# Side-chain changes in a nanobody modelled against a RelE/ParE family toxin

The starting design was a 125-residue nanobody (VHH), modelled with CDR2 lying along a strand of its target and CDR3 resting against neighbouring helices. The target was a type II toxin-antitoxin system RelE/ParE family toxin from Alphaproteobacteria. All structures and outcomes here were computed, not measured in an assay.

Target sequence: MKPYRVRYRPQAEADLDAIHDWLANVASTSRADAYVDQIIAHCDSFADLPHRGTMRDDLAPGLRTTPWRKRLTIGFRVFEEVREVAVVFIAWRGRNIDDIAELD

Starting design: DVQLVESGGGLVNPGGSLRLSCAASGRSFELSTMGWFRQAPGKEREFVVAINSRDFFVDAVSLEGRFTISRDNAKNTVYLQINSLRPEDTAVYYCASSPSSGYFGLSKEEYYKYWGQGTLVTVSS

In silico complex, binder last:
Amino acid sequence: MKPYRVRYRPQAEADLDAIHDWLANVASTSRADAYVDQIIAHCDSFADLPHRGTMRDDLAPGLRTTPWRKRLTIGFRVFEEVREVAVVFIAWRGRNIDDIAELD
Amino acid sequence: DVQLVESGGGLVNPGGSLRLSCAASGRSFELSTMGWFRQAPGKEREFVVAINSRDFFVDAVSLEGRFTISRDNAKNTVYLQINSLRPEDTAVYYCASSPSSGYFGLSKEEYYKYWGQGTLVTVSS
Repeated sequence: MKPYRVRYRPQAEADLDAIHDWLANVASTSRADAYVDQIIAHCDSFADLPHRGTMRDDLAPGLRTTPWRKRLTIGFRVFEEVREVAVVFIAWRGRNIDDIAELD
Repeated sequence: DVQLVESGGGLVNPGGSLRLSCAASGRSFELSTMGWFRQAPGKEREFVVAINSRDFFVDAVSLEGRFTISRDNAKNTVYLQINSLRPEDTAVYYCASSPSSGYFGLSKEEYYKYWGQGTLVTVSS
């Protein structure tokens, strides 16, 4: 059986950068590095269980969202034909995500 | 110094597939980030896809997932698989390399220090 492959959109890349910058400033670069590693490890786990989270077709076709550790909302899409998961955004929980939906 | 040599370009039919290769010379390939960019006639060069040393990979939204990157550290080579080819994919494709391996900036040209000469892909219309 072939697992899904996880890929990241440029918006998600930028979101990780912003999260890292914030945490490095308020705590330490070491803590920021570890936190980003944990986020990426969690997103990579979508390869095994891709059909999780809440369906948000109201924002964009096929969009799913899932919370992470009460701090973040991760947006992603699953492409069944090619067995891929695209991480679209990684946003602070409670953030308005309507404008993010324009990115995919 | 790192030298990059792209190969595999050519003329293809719409809907077809093509695999480009980028052979890297030099040390520490396995620690590098590899990227692909392309430049269509009369256009600015644009990001296609990149992969860092830990298999973290970013692709451009506009390509709709049709482009996939992989690396073979034993051969110091990165590959670009291009599927469902369209006439607008006609471009010179460039391989790029950065000695850094992180999660940020992979989609930006200034992240990359070394560039290949490019290989031409033409999709018949």

Numbering runs sequentially along each chain rather than following an antibody scheme. In CDR2, Phe57 and Asp59 formed backbone hydrogen bonds with target Tyr8, Phe56 lay against a hydrophobic patch, and Arg54 paired with target Asp37. In CDR3, Tyr103 and Phe104 leaned on the helices, while residues 105–107 hydrogen-bonded to target Glu13. Each variant was built from and compared with the best design so far, termed the reference.

## 1. Gly105→Lys

For the Gly105→Lys variant, predicted affinity stayed about level with the reference. Lysine kept this CDR3 position's backbone hydrogen bond to target Glu13 and added a salt bridge to target Asp17, while framework Val61 gained contact with target Glu102. The charges were complementary, but exposed ion pairs often barely repay the cost of displacing water. The change was not retained.

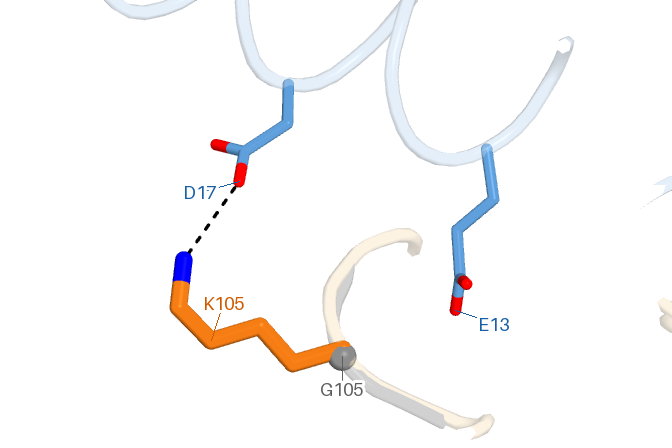
Gly105→Lys beside target Glu13 and Asp17, with the old side chain gray, the new one orange and target residues blue. In every panel, a dashed line is a polar contact in that particular model; the discussion ignores those that don't recur across predictions.

## 2. Phe56→Ile

The Phe56→Ile variant was predicted to be a far weaker binder than the reference. The CDR2 phenylalanine had nestled against target Tyr8, Leu16 and Ile40; with isoleucine, no reliable complex emerged. Hydrophobicity alone was apparently insufficient, and the patch may require the reach and flat face of a ring. Phe56 stayed.

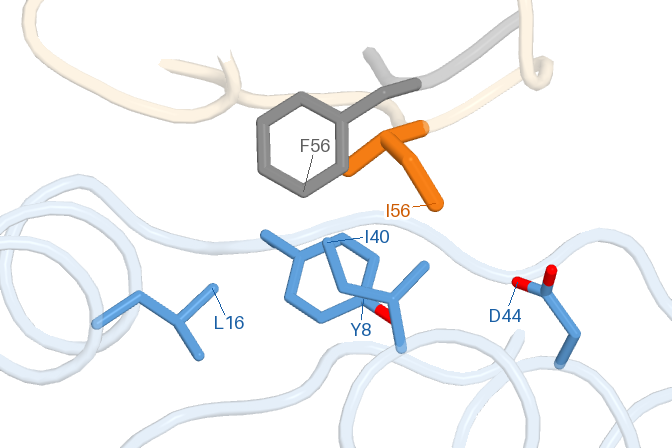
Phe56→Ile with target Tyr8, Leu16, Ile40 and Asp44.

## 3. Phe57→Ala/Tyr103→Asn

With Phe57→Ala/Tyr103→Asn installed, the design was predicted to be a far superior binder. In CDR2, alanine preserved the backbone bond to target Tyr8 and contact with Arg7, but no longer reached Arg5. In CDR3, asparagine still touched target Ile40, giving up the tyrosine's contact with Val36 and hydrogen bond to Asp37.

Elsewhere, binder Ile69 lost its backbone bond to target Arg5, binder Val58 reached target Glu13, and binder Asp59 lay near the like-charged target Glu84. Removing bulk may have let the loops settle better, although neither change could be credited alone. This variant became the reference.

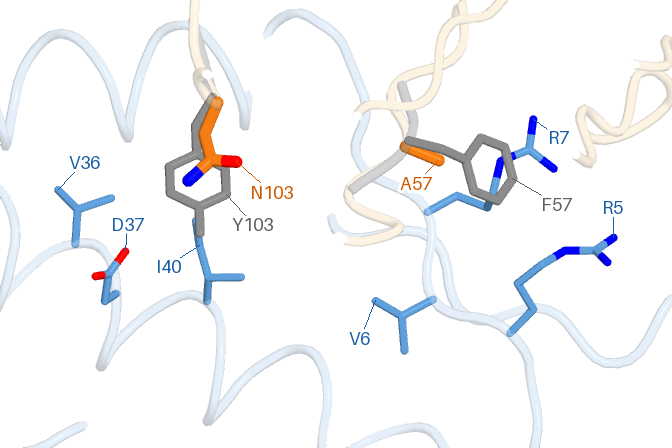
Phe57→Ala/Tyr103→Asn with target Arg5, Arg7, Val36, Asp37 and Ile40.

## 4. Ala57→Ser/Ser107→Thr

The computed verdict on Ala57→Ser/Ser107→Thr was severely impaired binding. Ala57 had paired with the target strand and Ser107 had hydrogen-bonded to target Glu13, but the variant could not be placed with confidence. Added polarity at 57 or an extra methyl group at 107 might have been responsible. Both were discarded.

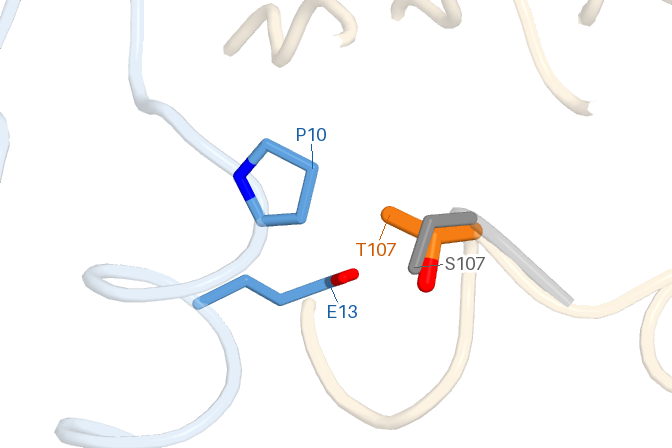
Ser107→Thr laid onto the reference pose, with target Pro10 and Glu13.

## 5. Ala57→Ile

Introduced into the reference, Ala57→Ile produced no net change in predicted binding. Like alanine, isoleucine touched target Arg7 and bonded to Tyr8 through its backbone. Such pairing can accommodate different side chains, which may explain the tolerance. The reference kept alanine.

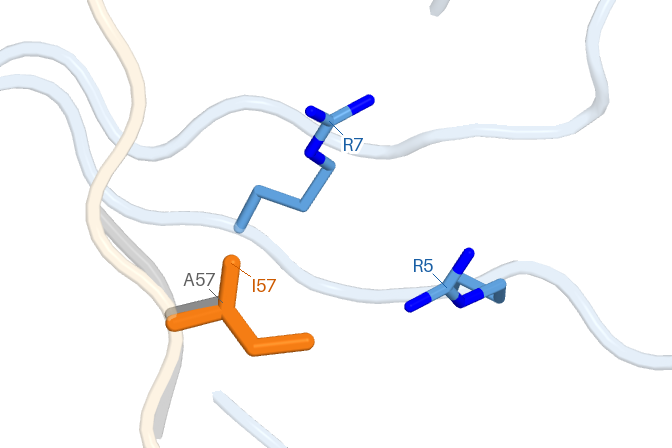
Ala57→Ile with target Arg5 and Arg7.

## 6. Gly105→Asp

For Gly105→Asp, predicted affinity fell sharply. Glycine had bonded to target Glu13 through its backbone, whereas aspartate yielded no dependable binding geometry. Since lysine had been tolerated here, charge seemed a likelier cause than size: the new carboxylate would face the acidic target residues Glu13 and Asp17. The change was dropped.

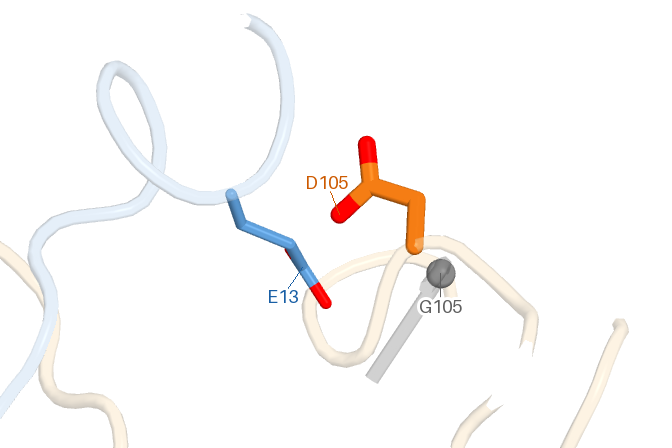
Gly105→Asp laid onto the reference pose, with target Glu13.

## 7. Phe104→Tyr

The Phe104→Tyr variant, set against the reference, was a weaker binder in the prediction. Both CDR3 rings touched target Leu16, Asp17, His20 and Val36, so the contacts did not explain the loss. The added hydroxyl gained no hydrogen bond to the target, and phenylalanine was kept.

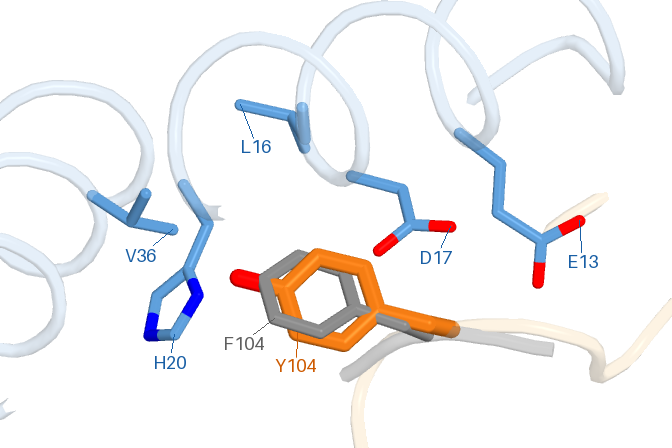
Phe104→Tyr with target Glu13, Leu16, Asp17, His20 and Val36.

## 8. Gly105→Lys

With Gly105→Lys installed in the reference that now carried Ala57 and Asn103, the binder was predicted to be superior. Lysine again kept the backbone bond to target Glu13 and formed a salt bridge with Asp17. Binder Phe104 exchanged target His20 for Ile40, which binder Asn103 no longer touched, and binder Ser107 gained a backbone bond to Glu13.

The same salt bridge had brought no benefit in variant 1, suggesting that the gain depended on how the surrounding loop settled. This variant became the reference.

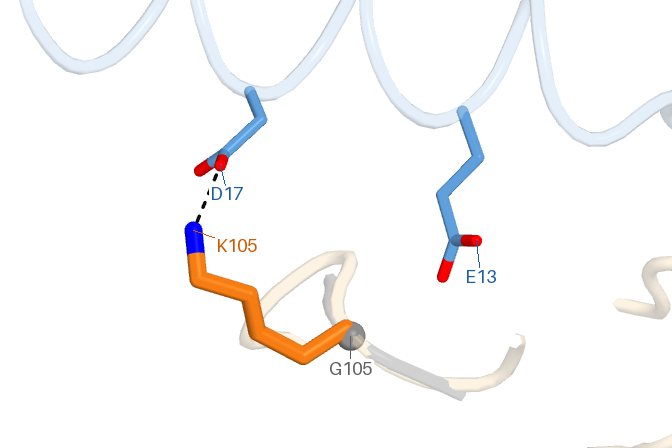
Gly105→Lys with target Glu13 and Asp17.

## 9. Leu106→Pro

For Leu106→Pro, the computed verdict was a greatly impaired binder. Leucine's backbone had hydrogen-bonded to target Glu13, and the variant had no trustworthy placement. Proline lacks an amide hydrogen and constrains the backbone, but losing the leucine side chain could also have unsettled CDR3. It was not adopted.

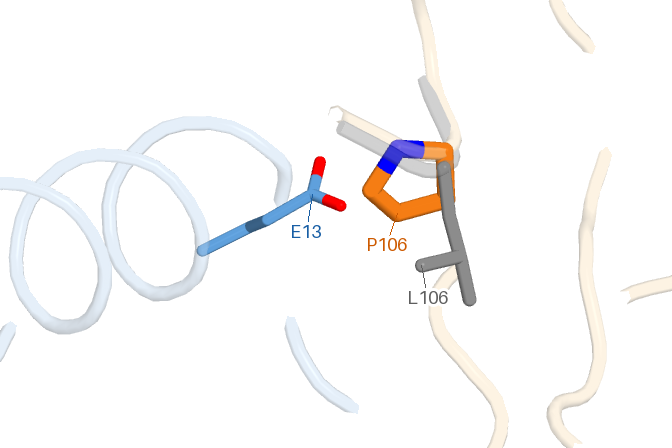
Leu106→Pro laid onto the reference pose, with target Glu13.

## 10. Ala57→Gly/Ser107→Asn

Introducing Ala57→Gly/Ser107→Asn produced a large loss in predicted binding. Ala57 had bonded to target Tyr8, while Ser107 had sat against target Pro10 and engaged Glu13 through both backbone and side chain. The variant's position was unresolved. Glycine may have loosened the CDR2 strand, or asparagine may have crowded the serine's niche; neither was carried forward.

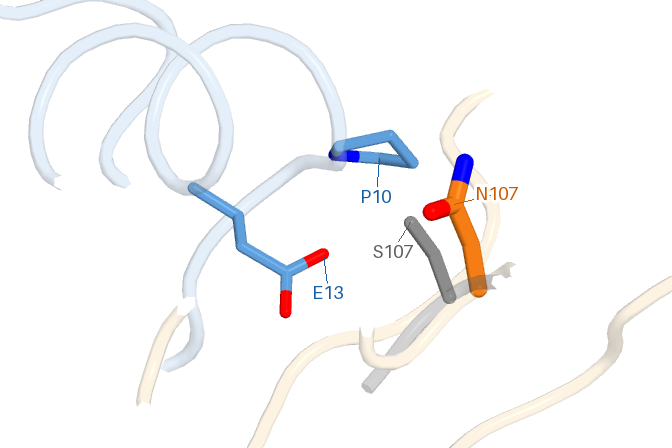
Ser107→Asn laid onto the reference pose, with target Pro10 and Glu13.

## 11. Phe104→Tyr

For Phe104→Tyr in the Lys105 background, modelled affinity stayed roughly level. Tyrosine kept the ring's contacts with target Leu16, Asp17, Val36 and Ile40 but not Glu13, while binder Lys105 gained packing against Asp17. The hydroxyl thus offered no advantage in either background, and Phe104 remained.

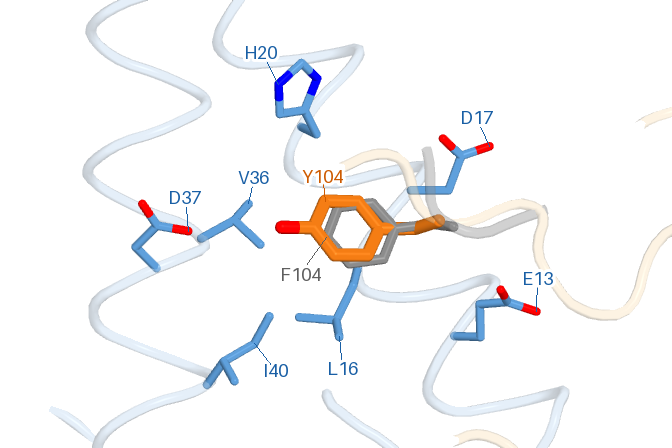
Phe104→Tyr with target Glu13, Leu16, Asp17, Val36 and Ile40.

## 12. Phe104→Tyr/Leu106→Trp

The Phe104→Tyr/Leu106→Trp variant was expected to bind far more weakly than the reference. These positions had supplied a ring against the target helices and a backbone bond to target Glu13, but no credible arrangement remained. Because Tyr104 alone was neutral in this background, the bulky tryptophan, alone or in combination, was the likelier cause. The reference stood.

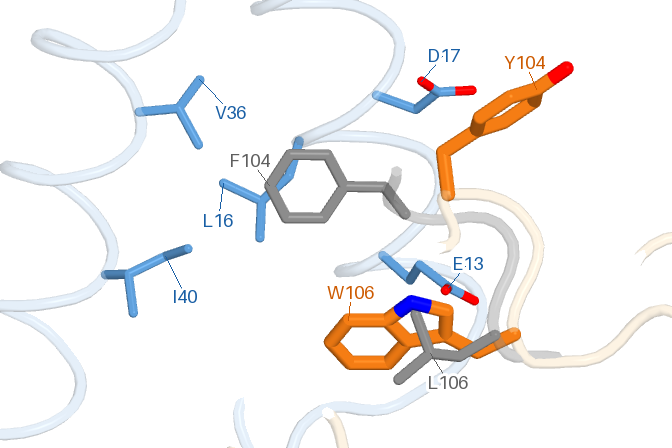
Phe104→Tyr/Leu106→Trp laid onto the reference pose, with target Glu13, Leu16, Asp17, Val36 and Ile40.

## 13. Leu106→Asn

With Leu106→Asn installed, the binder was predicted to be far inferior. Asparagine could in principle preserve the backbone bond to target Glu13, yet the complex became uncertain. Together with the proline and tryptophan variants, this suggested that leucine's shape and hydrophobicity supported the binder's own loop. Leu106 was retained.

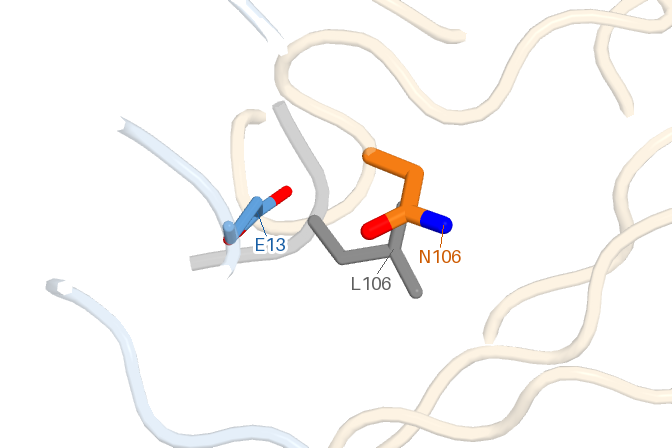
Leu106→Asn with target Glu13.

## 14. Asp59→Arg

The computed verdict on Asp59→Arg was a major impairment. The CDR2 aspartate had touched target Arg7, bonded to the Tyr8 backbone and formed a salt bridge with Arg9, despite lying near Glu84. Arginine gave no convincing complex, probably because a long cation beside those target arginines cost more than any attraction to Glu84 returned. Asp59 stayed.

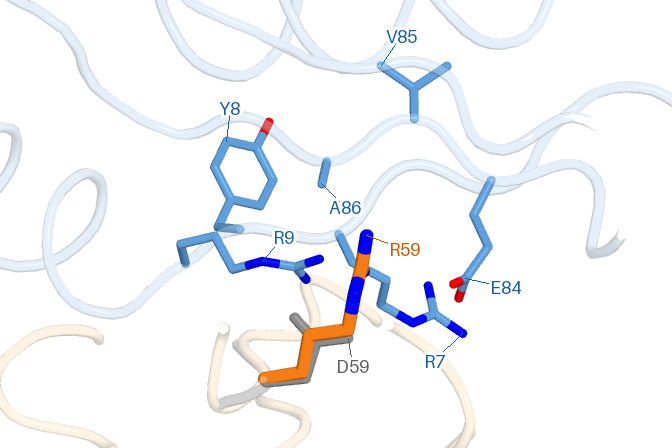
Asp59→Arg laid onto the reference pose, with target Arg7, Tyr8, Arg9 and Glu84.

## 15. Ala57→Ile/Val58→Phe

Introduced together, Ala57→Ile/Val58→Phe produced a steep loss in predicted binding. Beside the strand-pairing Ala57, Val58 had fitted against target Tyr8, Pro10 and Glu13; the variant could not be reliably positioned. Isoleucine had been tolerated in an earlier background, so crowding by phenylalanine was the more plausible explanation. The pair was discarded.

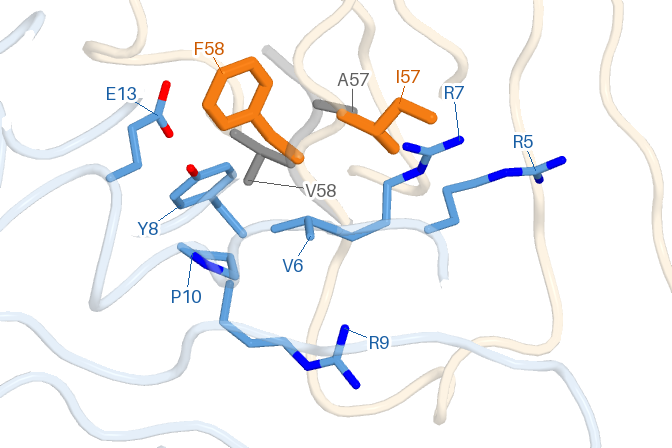
Ala57→Ile/Val58→Phe laid onto the reference pose, with target Arg7, Tyr8, Pro10 and Glu13.

## 16. Ala57→Ile

For Ala57→Ile alone in the Lys105 background, predicted affinity rose. Contact with target Arg7 and the backbone bond to Tyr8 were unchanged, leaving the contrast with variant 5 unexplained, although β-branched residues generally suit strands. The result further implicated Phe58 in the preceding loss. This variant became the reference.

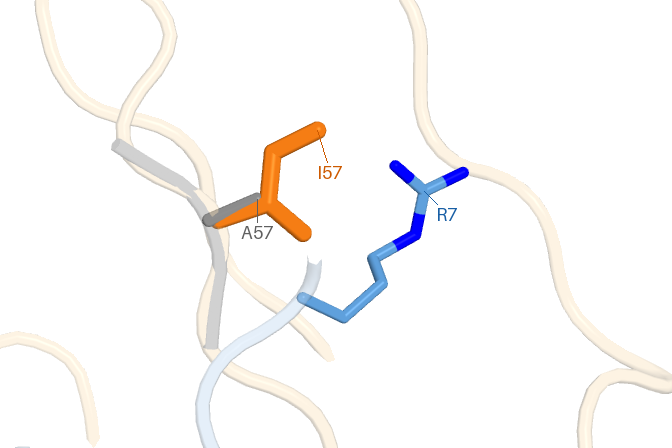
Ala57→Ile with target Arg7.

## The final design and the target's preferences

The best design overall carried Phe57→Ile/Tyr103→Asn/Gly105→Lys. It had a confidently modelled interface and was predicted to bind far better than the starting design.

Final design: DVQLVESGGGLVNPGGSLRLSCAASGRSFELSTMGWFRQAPGKEREFVVAINSRDFIVDAVSLEGRFTISRDNAKNTVYLQINSLRPEDTAVYYCASSPSSGNFKLSKEEYYKYWGQGTLVTVSS

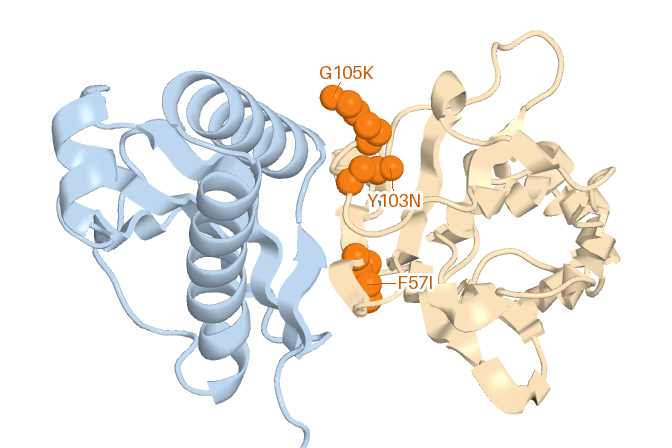
The final complex, with the target pale blue, the binder pale orange and side chains differing from the start as orange spheres.

Along the target strand, the predictions favored backbone pairing with Tyr8 through binder positions 57 and 59, with isoleucine at 57, a compact valine at 58 and aspartate at 59 facing target Arg9. Across the hydrophobic surface formed by target Tyr8, Leu16, Val36 and Ile40, they favored phenylalanines at binder positions 56 and 104. Binder Arg54 kept its salt bridge to target Asp37 but was never varied, and Asn103 ended without target contacts.

At the acidic helix, the preferred binder residues were Lys105, pairing with target Asp17, followed by Leu106 and Ser107, all hydrogen-bonding to target Glu13. The benefits of Lys105 and Ile57 appeared only after other changes were in place. The predictions disfavored negative charge at 105, positive charge at 59, isoleucine in place of the ring at 56 and every replacement tried at 106, while tyrosine at 104 was neutral at best. Larger residues at 58 and 107, and serine or glycine at 57, also appeared unfavorable, although these were tested only in combination.